# A minibinder against the molecular chaperone TorD

The target was the molecular chaperone TorD from Bacillaceae.

Target sequence: MIETIDKRTESAQVFRVFAEIYKTPTLEIWKEITQNDLLPKLRDAVQELYQIKTTEWKDVQPDSYDQLISSYMATIGKAAIPVESLYKPWTQDETCTLAFAREKGYLQGDSALHIRFILNEMQISIPSEYEGTPDHLAILLELLAYFIEHAPKSFTAEFIGDHFDWLDNFAFKLESNTGQTFYLEITRVLIATMKAFRSTYL

Starting binder sequence: EKKEFNFKVSNFVKRIDLKKRFLDALDSDDDEEAIEVLEEAIELLEEADEDDKFFFLVLVLRFIEKMEERLKKKKK

Co-folded model of the target and the binder:
Amino acid sequence: MIETIDKRTESAQVFRVFAEIYKTPTLEIWKEITQNDLLPKLRDAVQELYQIKTTEWKDVQPDSYDQLISSYMATIGKAAIPVESLYKPWTQDETCTLAFAREKGYLQGDSALHIRFILNEMQISIPSEYEGTPDHLAILLELLAYFIEHAPKSFTAEFIGDHFDWLDNFAFKLESNTGQTFYLEITRVLIATMKAFRSTYL
Amino acid sequence: EKKEFNFKVSNFVKRIDLKKRFLDALDSDDDEEAIEVLEEAIELLEEADEDDKFFFLVLVLRFIEKMEERLKKKKK
Repeated sequence: MIETIDKRTESAQVFRVFAEIYKTPTLEIWKEITQNDLLPKLRDAVQELYQIKTTEWKDVQPDSYDQLISSYMATIGKAAIPVESLYKPWTQDETCTLAFAREKGYLQGDSALHIRFILNEMQISIPSEYEGTPDHLAILLELLAYFIEHAPKSFTAEFIGDHFDWLDNFAFKLESNTGQTFYLEITRVLIATMKAFRSTYL
Repeated sequence: EKKEFNFKVSNFVKRIDLKKRFLDALDSDDDEEAIEVLEEAIELLEEADEDDKFFFLVLVLRFIEKMEERLKKKKK
């Protein structure tokens, strides 16, 4: 009983750490990376929980806080923004006649509206930075961690299927930025982790 | 009154470090260190914000369970 609850809580923590990694970098997370071995510890937690091999992130870890900021700005801050709406048709509503309704690459699509509905129903506030992008990967990962601990498995499985089915396309977009591989390698581990979590615990 | 997520990455690291110290203490038959680690985990539980309290509660309960198992084995 306690071991099963412990593994569920550890899974939620893993996704919470991933969420923090996808946010705008801070000196706080940089100190955890460099002084407290956050990335090896995250890797070991994932390997222990899910029996998967993961990348040695030390080969792609930025050498300084300025380089972490530069990597962020070059990839998930600009070239490959991790917002679900950008990777899907703007709406699935067949009655919508707006010119961009079937196009990808627009903010505030169906996924953003659905996540805003969830946030409002559950009385959850998010940082003002993400108010225009509630379907940002960091916010989705925080919600996933919350649902792992508080929601039925069937709801959590549906949430993953509905709101994380774009991660391969996101990773592909990251690959086109070959000079900055840190977030690509983090994302490859996230994708493997989420697949293993879904098959092992849901 | 809306909930904010306030998970701290440092608490993920602390939990891992405490778990390793605890298991190492049990493996080396060091009951004094195991109790010290348990006390540190309880302090972190008391200090933790809502989102991190469950992590430390489960850790504390797991440590207590393992100490009870060890005591049963010693009575054999």

All structures and binding outcomes here were predicted by computation, and none came from an assay.

## The N-terminal loop and helices 1 and 3

In round 1, after Lys3→Tyr and Phe54→Leu, the binder was predicted to hold the target more tightly than the starting design did. Tyr3, in the binder's N-terminal loop, kept the lysine's backbone-to-backbone hydrogen bonds with target Gln123 and Ser125. It still lay against target Tyr146 and now also reached Ile124, a plausible benefit of a broad ring on a hydrophobic surface. In helix 3, Leu54 stayed on target Thr9 and exchanged Ile5 for Glu149. Neither mutation could be credited alone, and both entered the baseline, the best design so far.

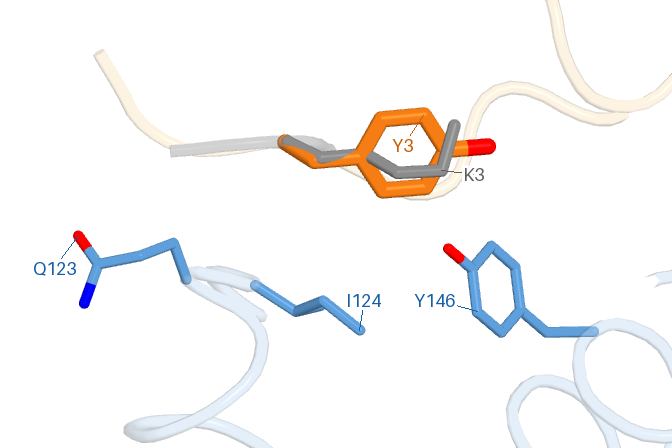
Lys3→Tyr beside target Gln123, Ile124 and Tyr146, with the old side chain in gray, the new one in orange and target residues in blue. In every panel, a dashed line is a polar contact in that particular model; the text follows the consensus of the predictions, so the two can differ.

Round 2 introduced Ile16→Leu and Phe55→Leu, whose predicted effect was to weaken binding greatly. In helix 1, leucine met target Lys41 just as isoleucine had. In helix 3, Phe55 had spanned target Thr9, Glu10 and Gln13, whereas Leu55 reached only Gln13, and binder Asp51 also lost its hold on target Arg16. The missing ring seemed the likelier cause, although it was not tested alone. The baseline stayed.

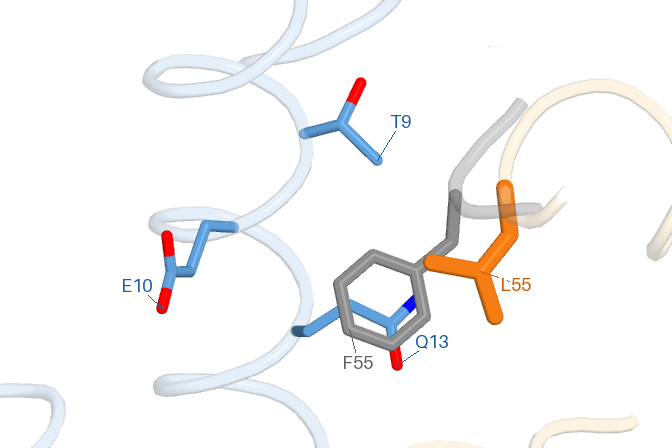
Phe55→Leu with target Thr9, Glu10 and Gln13.

In round 3, Arg15→Gly, Ile16→Met and Val58→Ser were together expected to improve binding. Gly15 gave up a salt bridge to target Asp6, while Ser58 in helix 3 replaced valine's packing against that aspartate with a hydrogen bond and also touched target Thr9. A hydroxyl probably suited the carboxylate better than a hydrocarbon did. The longer Met16 reached target Ala45 as well as Lys41, and binder Lys19 and Arg62 picked up salt bridges to target Glu10. The individual contributions were not separated, and all three mutations joined the baseline.

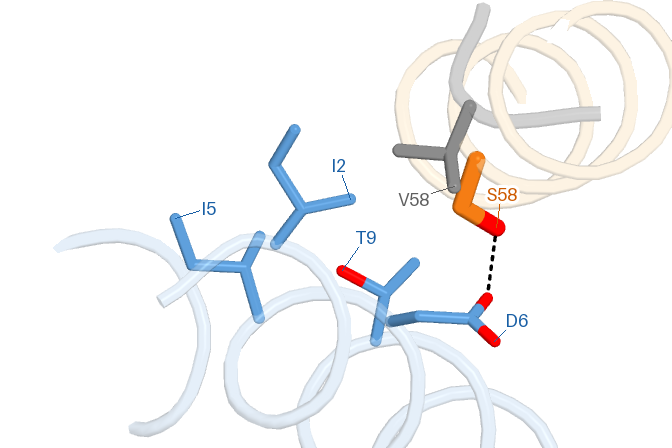
Val58→Ser with target Ile2, Ile5, Asp6 and Thr9.

## The acidic patch and the aromatic contacts

The Leu61→Lys and Arg62→His variant of round 4 roughly kept the baseline's predicted binding strength. Both positions lay in helix 3, and neither side chain at 61 made steady contact with the target. Arg62 had formed salt bridges with target Asp6, Glu10 and Glu48, all of which histidine lost. Such ion pairs may contribute little when water competes for the charges. Neither mutation was kept.

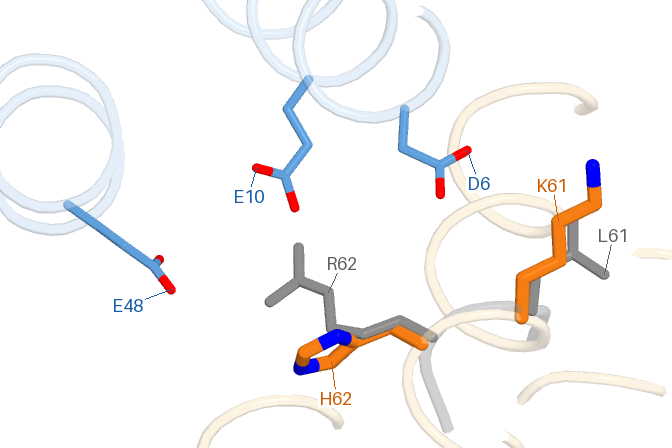
Arg62→His and Leu61→Lys with target Asp6, Glu10 and Glu48.

In round 5, after the loop mutations Glu4→Leu and Phe7→Leu, the modelled binder held on far more loosely than the baseline. Phe7 had covered target Gln13, Arg16, Val17 and Glu20, but the smaller leucine met only Arg16 and Val17. Glu4 had just grazed target Ser125, whereas Leu4 settled against Ile124, Leu143 and Tyr146. The loop appeared to slip, with binder Lys2 taking over the backbone bond from Tyr3 to target Gln123. Either the slip or the lost ring could have been responsible, and both mutations were dropped.

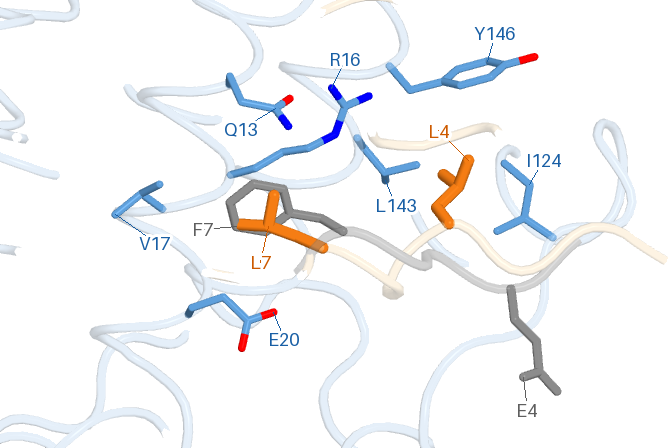
Phe7→Leu and Glu4→Leu with target Gln13, Arg16, Val17, Glu20, Ile124, Leu143 and Tyr146.

Round 6 paired Phe12→Trp with Arg62→His, which left predicted binding about where it was. From helix 1, Phe12 sat in a largely hydrophobic patch formed by target Val17, Leu38, Lys41, Leu42 and Ala45. Tryptophan kept these partners and added Gln13, while binder Met16 lost target Ala45. The patch apparently had room for a larger ring without rewarding it. His62 again lost the arginine's salt bridges, and the baseline was retained.

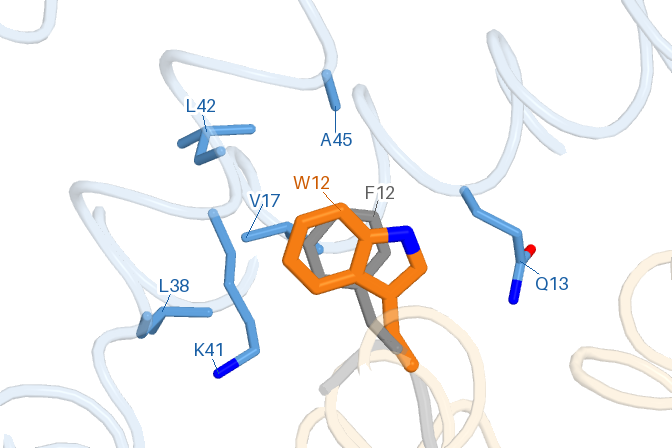
Phe12→Trp with target Gln13, Val17, Leu38, Lys41, Leu42 and Ala45.

In round 7, Val13→Thr, Leu23→Glu and Arg62→His were expected to leave binding essentially as it was. In helix 1, threonine, similar in shape to valine, preserved the packing on target Asn36, Leu38 and Lys41 and added a hydrogen bond to Glu32. Leu23 had made no steady contact, and its replacement put a negative charge near target Glu48. His62 only brushed target Asp6. None of these mutations was carried forward.

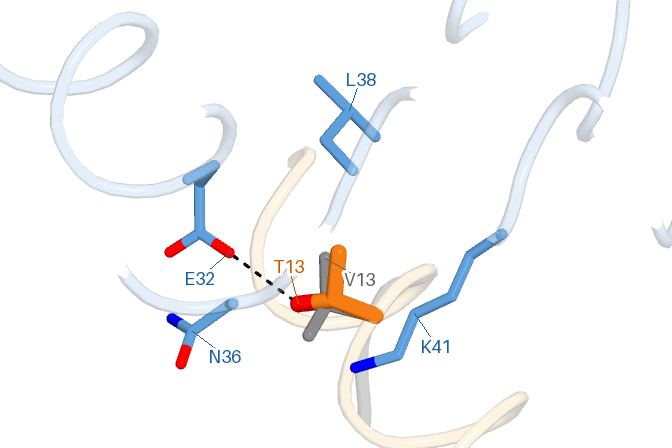
Val13→Thr with target Glu32, Asn36, Leu38 and Lys41.

## The loop contacts and the face of helix 1

The Tyr3→Arg, Phe5→Thr and Phe55→Met variant of round 8 lost a great deal of predicted binding strength against the baseline. Arg3 kept the backbone pairing with target Gln123 and Ser125 but no longer rested on Ile124 or Tyr146. Phe5, also in the loop, had packed against target Ile124, Glu142 and Leu143, whereas Thr5 reached only Glu142. Met55 touched target Gln13, as Phe55 did in this baseline. Lost hydrophobic packing in the loop was the most apparent explanation, though removing the ring at 55 may also have mattered. The variant was discarded.

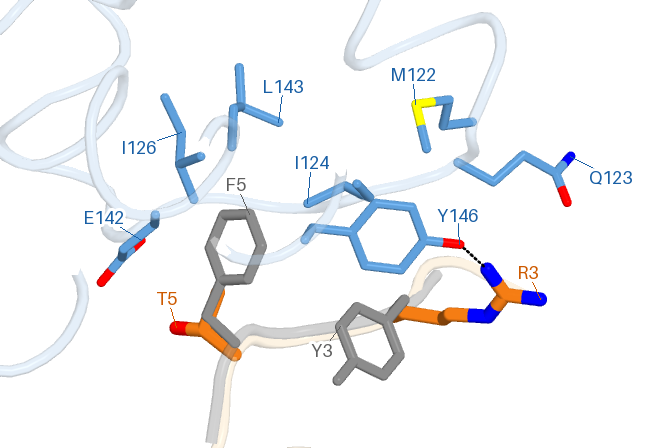
Tyr3→Arg and Phe5→Thr with target Gln123, Ile124, Glu142, Leu143 and Tyr146.

In round 9, after Phe12→Trp and Glu46→Lys, the binder was predicted to grip about as tightly as the baseline. Position 46, in helix 2, made no steady target contact with either charge. Trp12 again added target Gln13 while binder Met16 lost target Ala45, supporting the view that the extra bulk merely redistributed the packing. The baseline did not change.

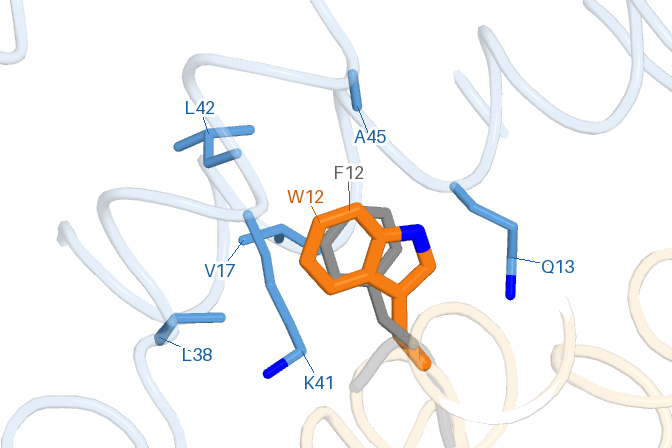
Phe12→Trp among target Gln13, Val17, Leu38, Lys41, Leu42 and Ala45.

Round 10 made Val13→Thr and Leu23→Glu, with little computed effect on binding. Thr13 once more kept valine's packing and hydrogen-bonded to target Glu32, while Glu23 made no steady contact. The new bond may only have repaid the cost of taking the polar groups out of water. Neither mutation was adopted.

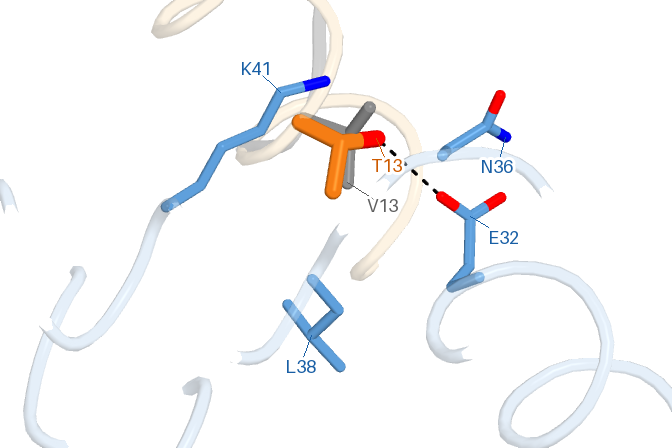
Val13→Thr beside target Glu32, Asn36, Leu38 and Lys41.

In round 11, Tyr3→Leu and Glu4→Gly were expected to weaken binding. Leu3 still touched target Tyr146 but lost Ile124 and the backbone hydrogen bonds to Gln123 and Ser125. Gly4 gave up only a glancing contact with that serine, but glycine's flexibility could have loosened the loop's backbone pairing. The two effects could not be separated, and the baseline stood.

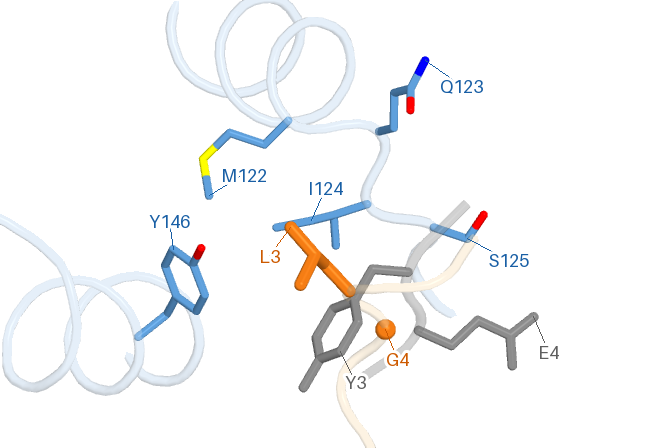
Tyr3→Leu and Glu4→Gly with target Gln123, Ile124, Ser125 and Tyr146.

The Phe5→Arg and Leu54→Val variant of round 12 lost predicted strength against the baseline. Arg5 formed a salt bridge with target Glu142, but it gave up the ring's packing on Ile124 and Leu143 and brought a positive charge near target Lys23. Val54 touched target Thr9 where leucine had touched Glu149, and binder Asp51 lost a hydrogen bond to target Arg16. Together with round 8, this suggested that position 5 needed hydrophobic bulk more than a charge pair. Both mutations were left out.

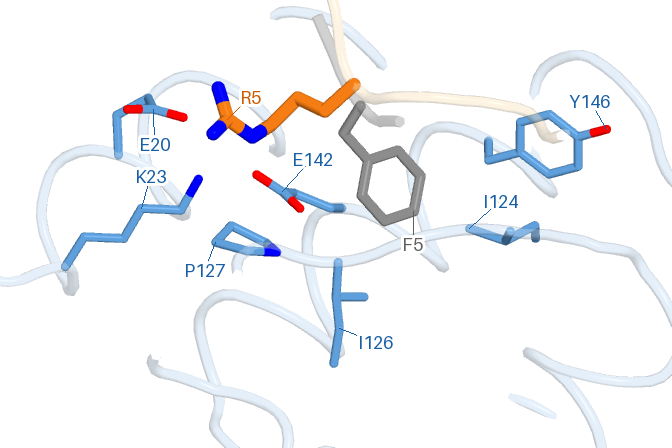
Phe5→Arg with target Lys23, Ile124, Glu142 and Tyr146.

## The interface rim and the aromatic sites

In round 13, after Lys2→Thr and Arg62→Glu, the modelled binder held on about as tightly as the baseline. Near the start of the loop, Thr2 kept the lysine's contact with target Gln123 but not Ser125. Glu62 made no steady contact with the target's acidic patch. Even a charge reversal was tolerated, further evidence that the Arg62 salt bridges were dispensable. The baseline remained in place.

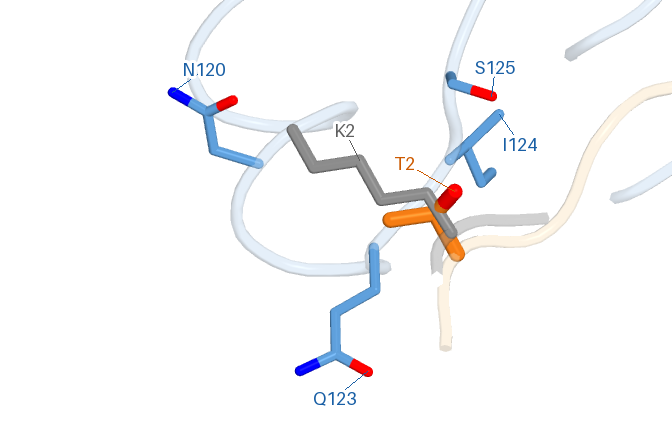
Lys2→Thr with target Asn120, Gln123, Ile124 and Ser125.

Round 14 combined Phe7→Trp and Phe12→Tyr, which sharply weakened predicted binding. Trp7 kept the phenylalanine's partners and added a hydrogen bond to target Gln13. Tyr12 retained target Val17 and Leu38 and gained Gln13, but lost Lys41, Leu42 and Ala45. Binder Tyr3 also came away from target Ile124 and Tyr146. Since tryptophan had fitted at 12, size alone was an unlikely cause there. The tyrosine hydroxyl may have suited the hydrophobic patch poorly, or the bulkier Trp7 may have displaced the loop. Neither was kept.

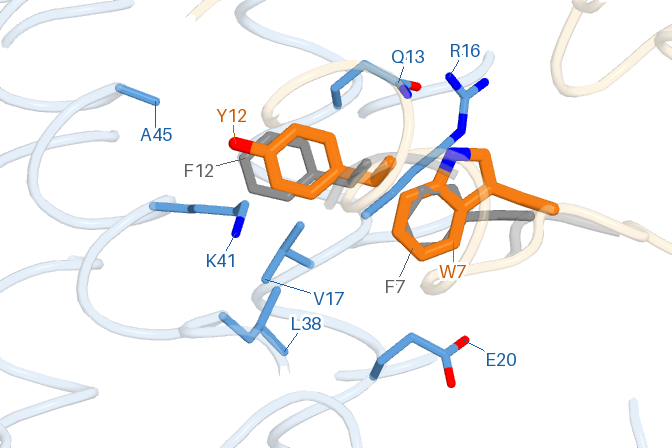
Phe12→Tyr and Phe7→Trp with target Gln13, Arg16, Val17, Glu20, Leu38, Lys41 and Ala45.

In round 15, Val13→Thr, Arg62→His and Lys66→Val were expected to leave binding much as it was. Thr13 repeated its hydrogen bond to target Glu32, and His62 traded the salt bridges for a faint contact with target Asp6. Position 66, in helix 3, made no steady contact before or after. The baseline was unchanged.

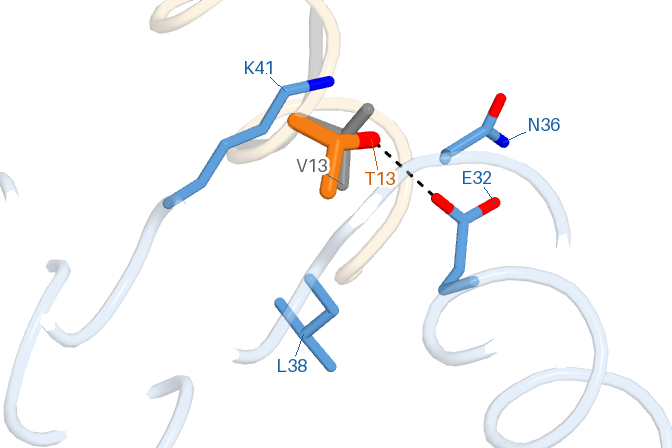
Val13→Thr next to target Glu32, Asn36, Leu38 and Lys41.

## The complex as a whole

The best design was the baseline set in round 3, carrying Lys3→Tyr, Arg15→Gly, Ile16→Met, Phe54→Leu and Val58→Ser. It was predicted to bind far better than the starting design, and its interface was modelled with confidence.

Final binder sequence: EKYEFNFKVSNFVKGMDLKKRFLDALDSDDDEEAIEVLEEAIELLEEADEDDKLFFLSLVLRFIEKMEERLKKKKK

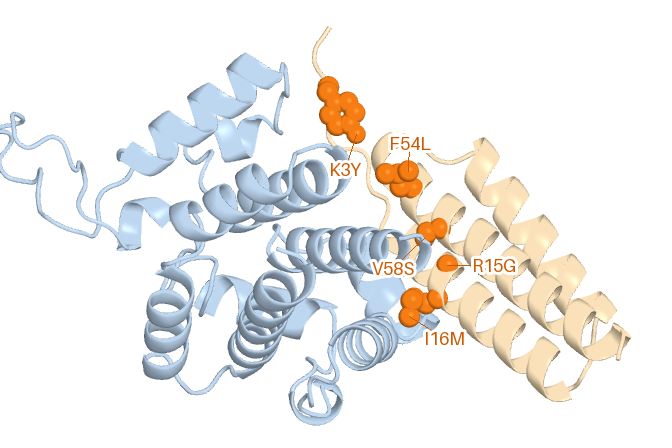
The whole final complex, with the target in pale blue, the binder in pale orange and the side chains that differ from the start as orange spheres.

## What the target wants from a binder

The predictions favored an N-terminal loop paired backbone to backbone with target Gln123 and Ser125, supported by aromatic side chains: Tyr3 on target Ile124 and Tyr146, Phe5 on target Ile124 and Leu143, and Phe7 across target Gln13, Arg16, Val17 and Glu20. Binder position 12 suited phenylalanine or tryptophan against target Val17, Leu38 and Leu42, and Phe55 was best left on target Gln13. The favored combination also had Met16 reaching target Ala45, Leu54 near target Glu149 and a serine hydroxyl at 58 for target Asp6. These assignments were inferences, because mutations always came in groups.

Binder positions 2, 13, 23, 46, 61, 62 and 66 tolerated the substitutions tried, with no predicted gain. The predictions argued against removing the rings at 3, 5, 7 or 55, against changes at 4 that accompanied a disturbed loop pairing, and against combining Trp7 with Tyr12. They generally favored preserving hydrophobic packing over trading it for an extra salt bridge or hydrogen bond.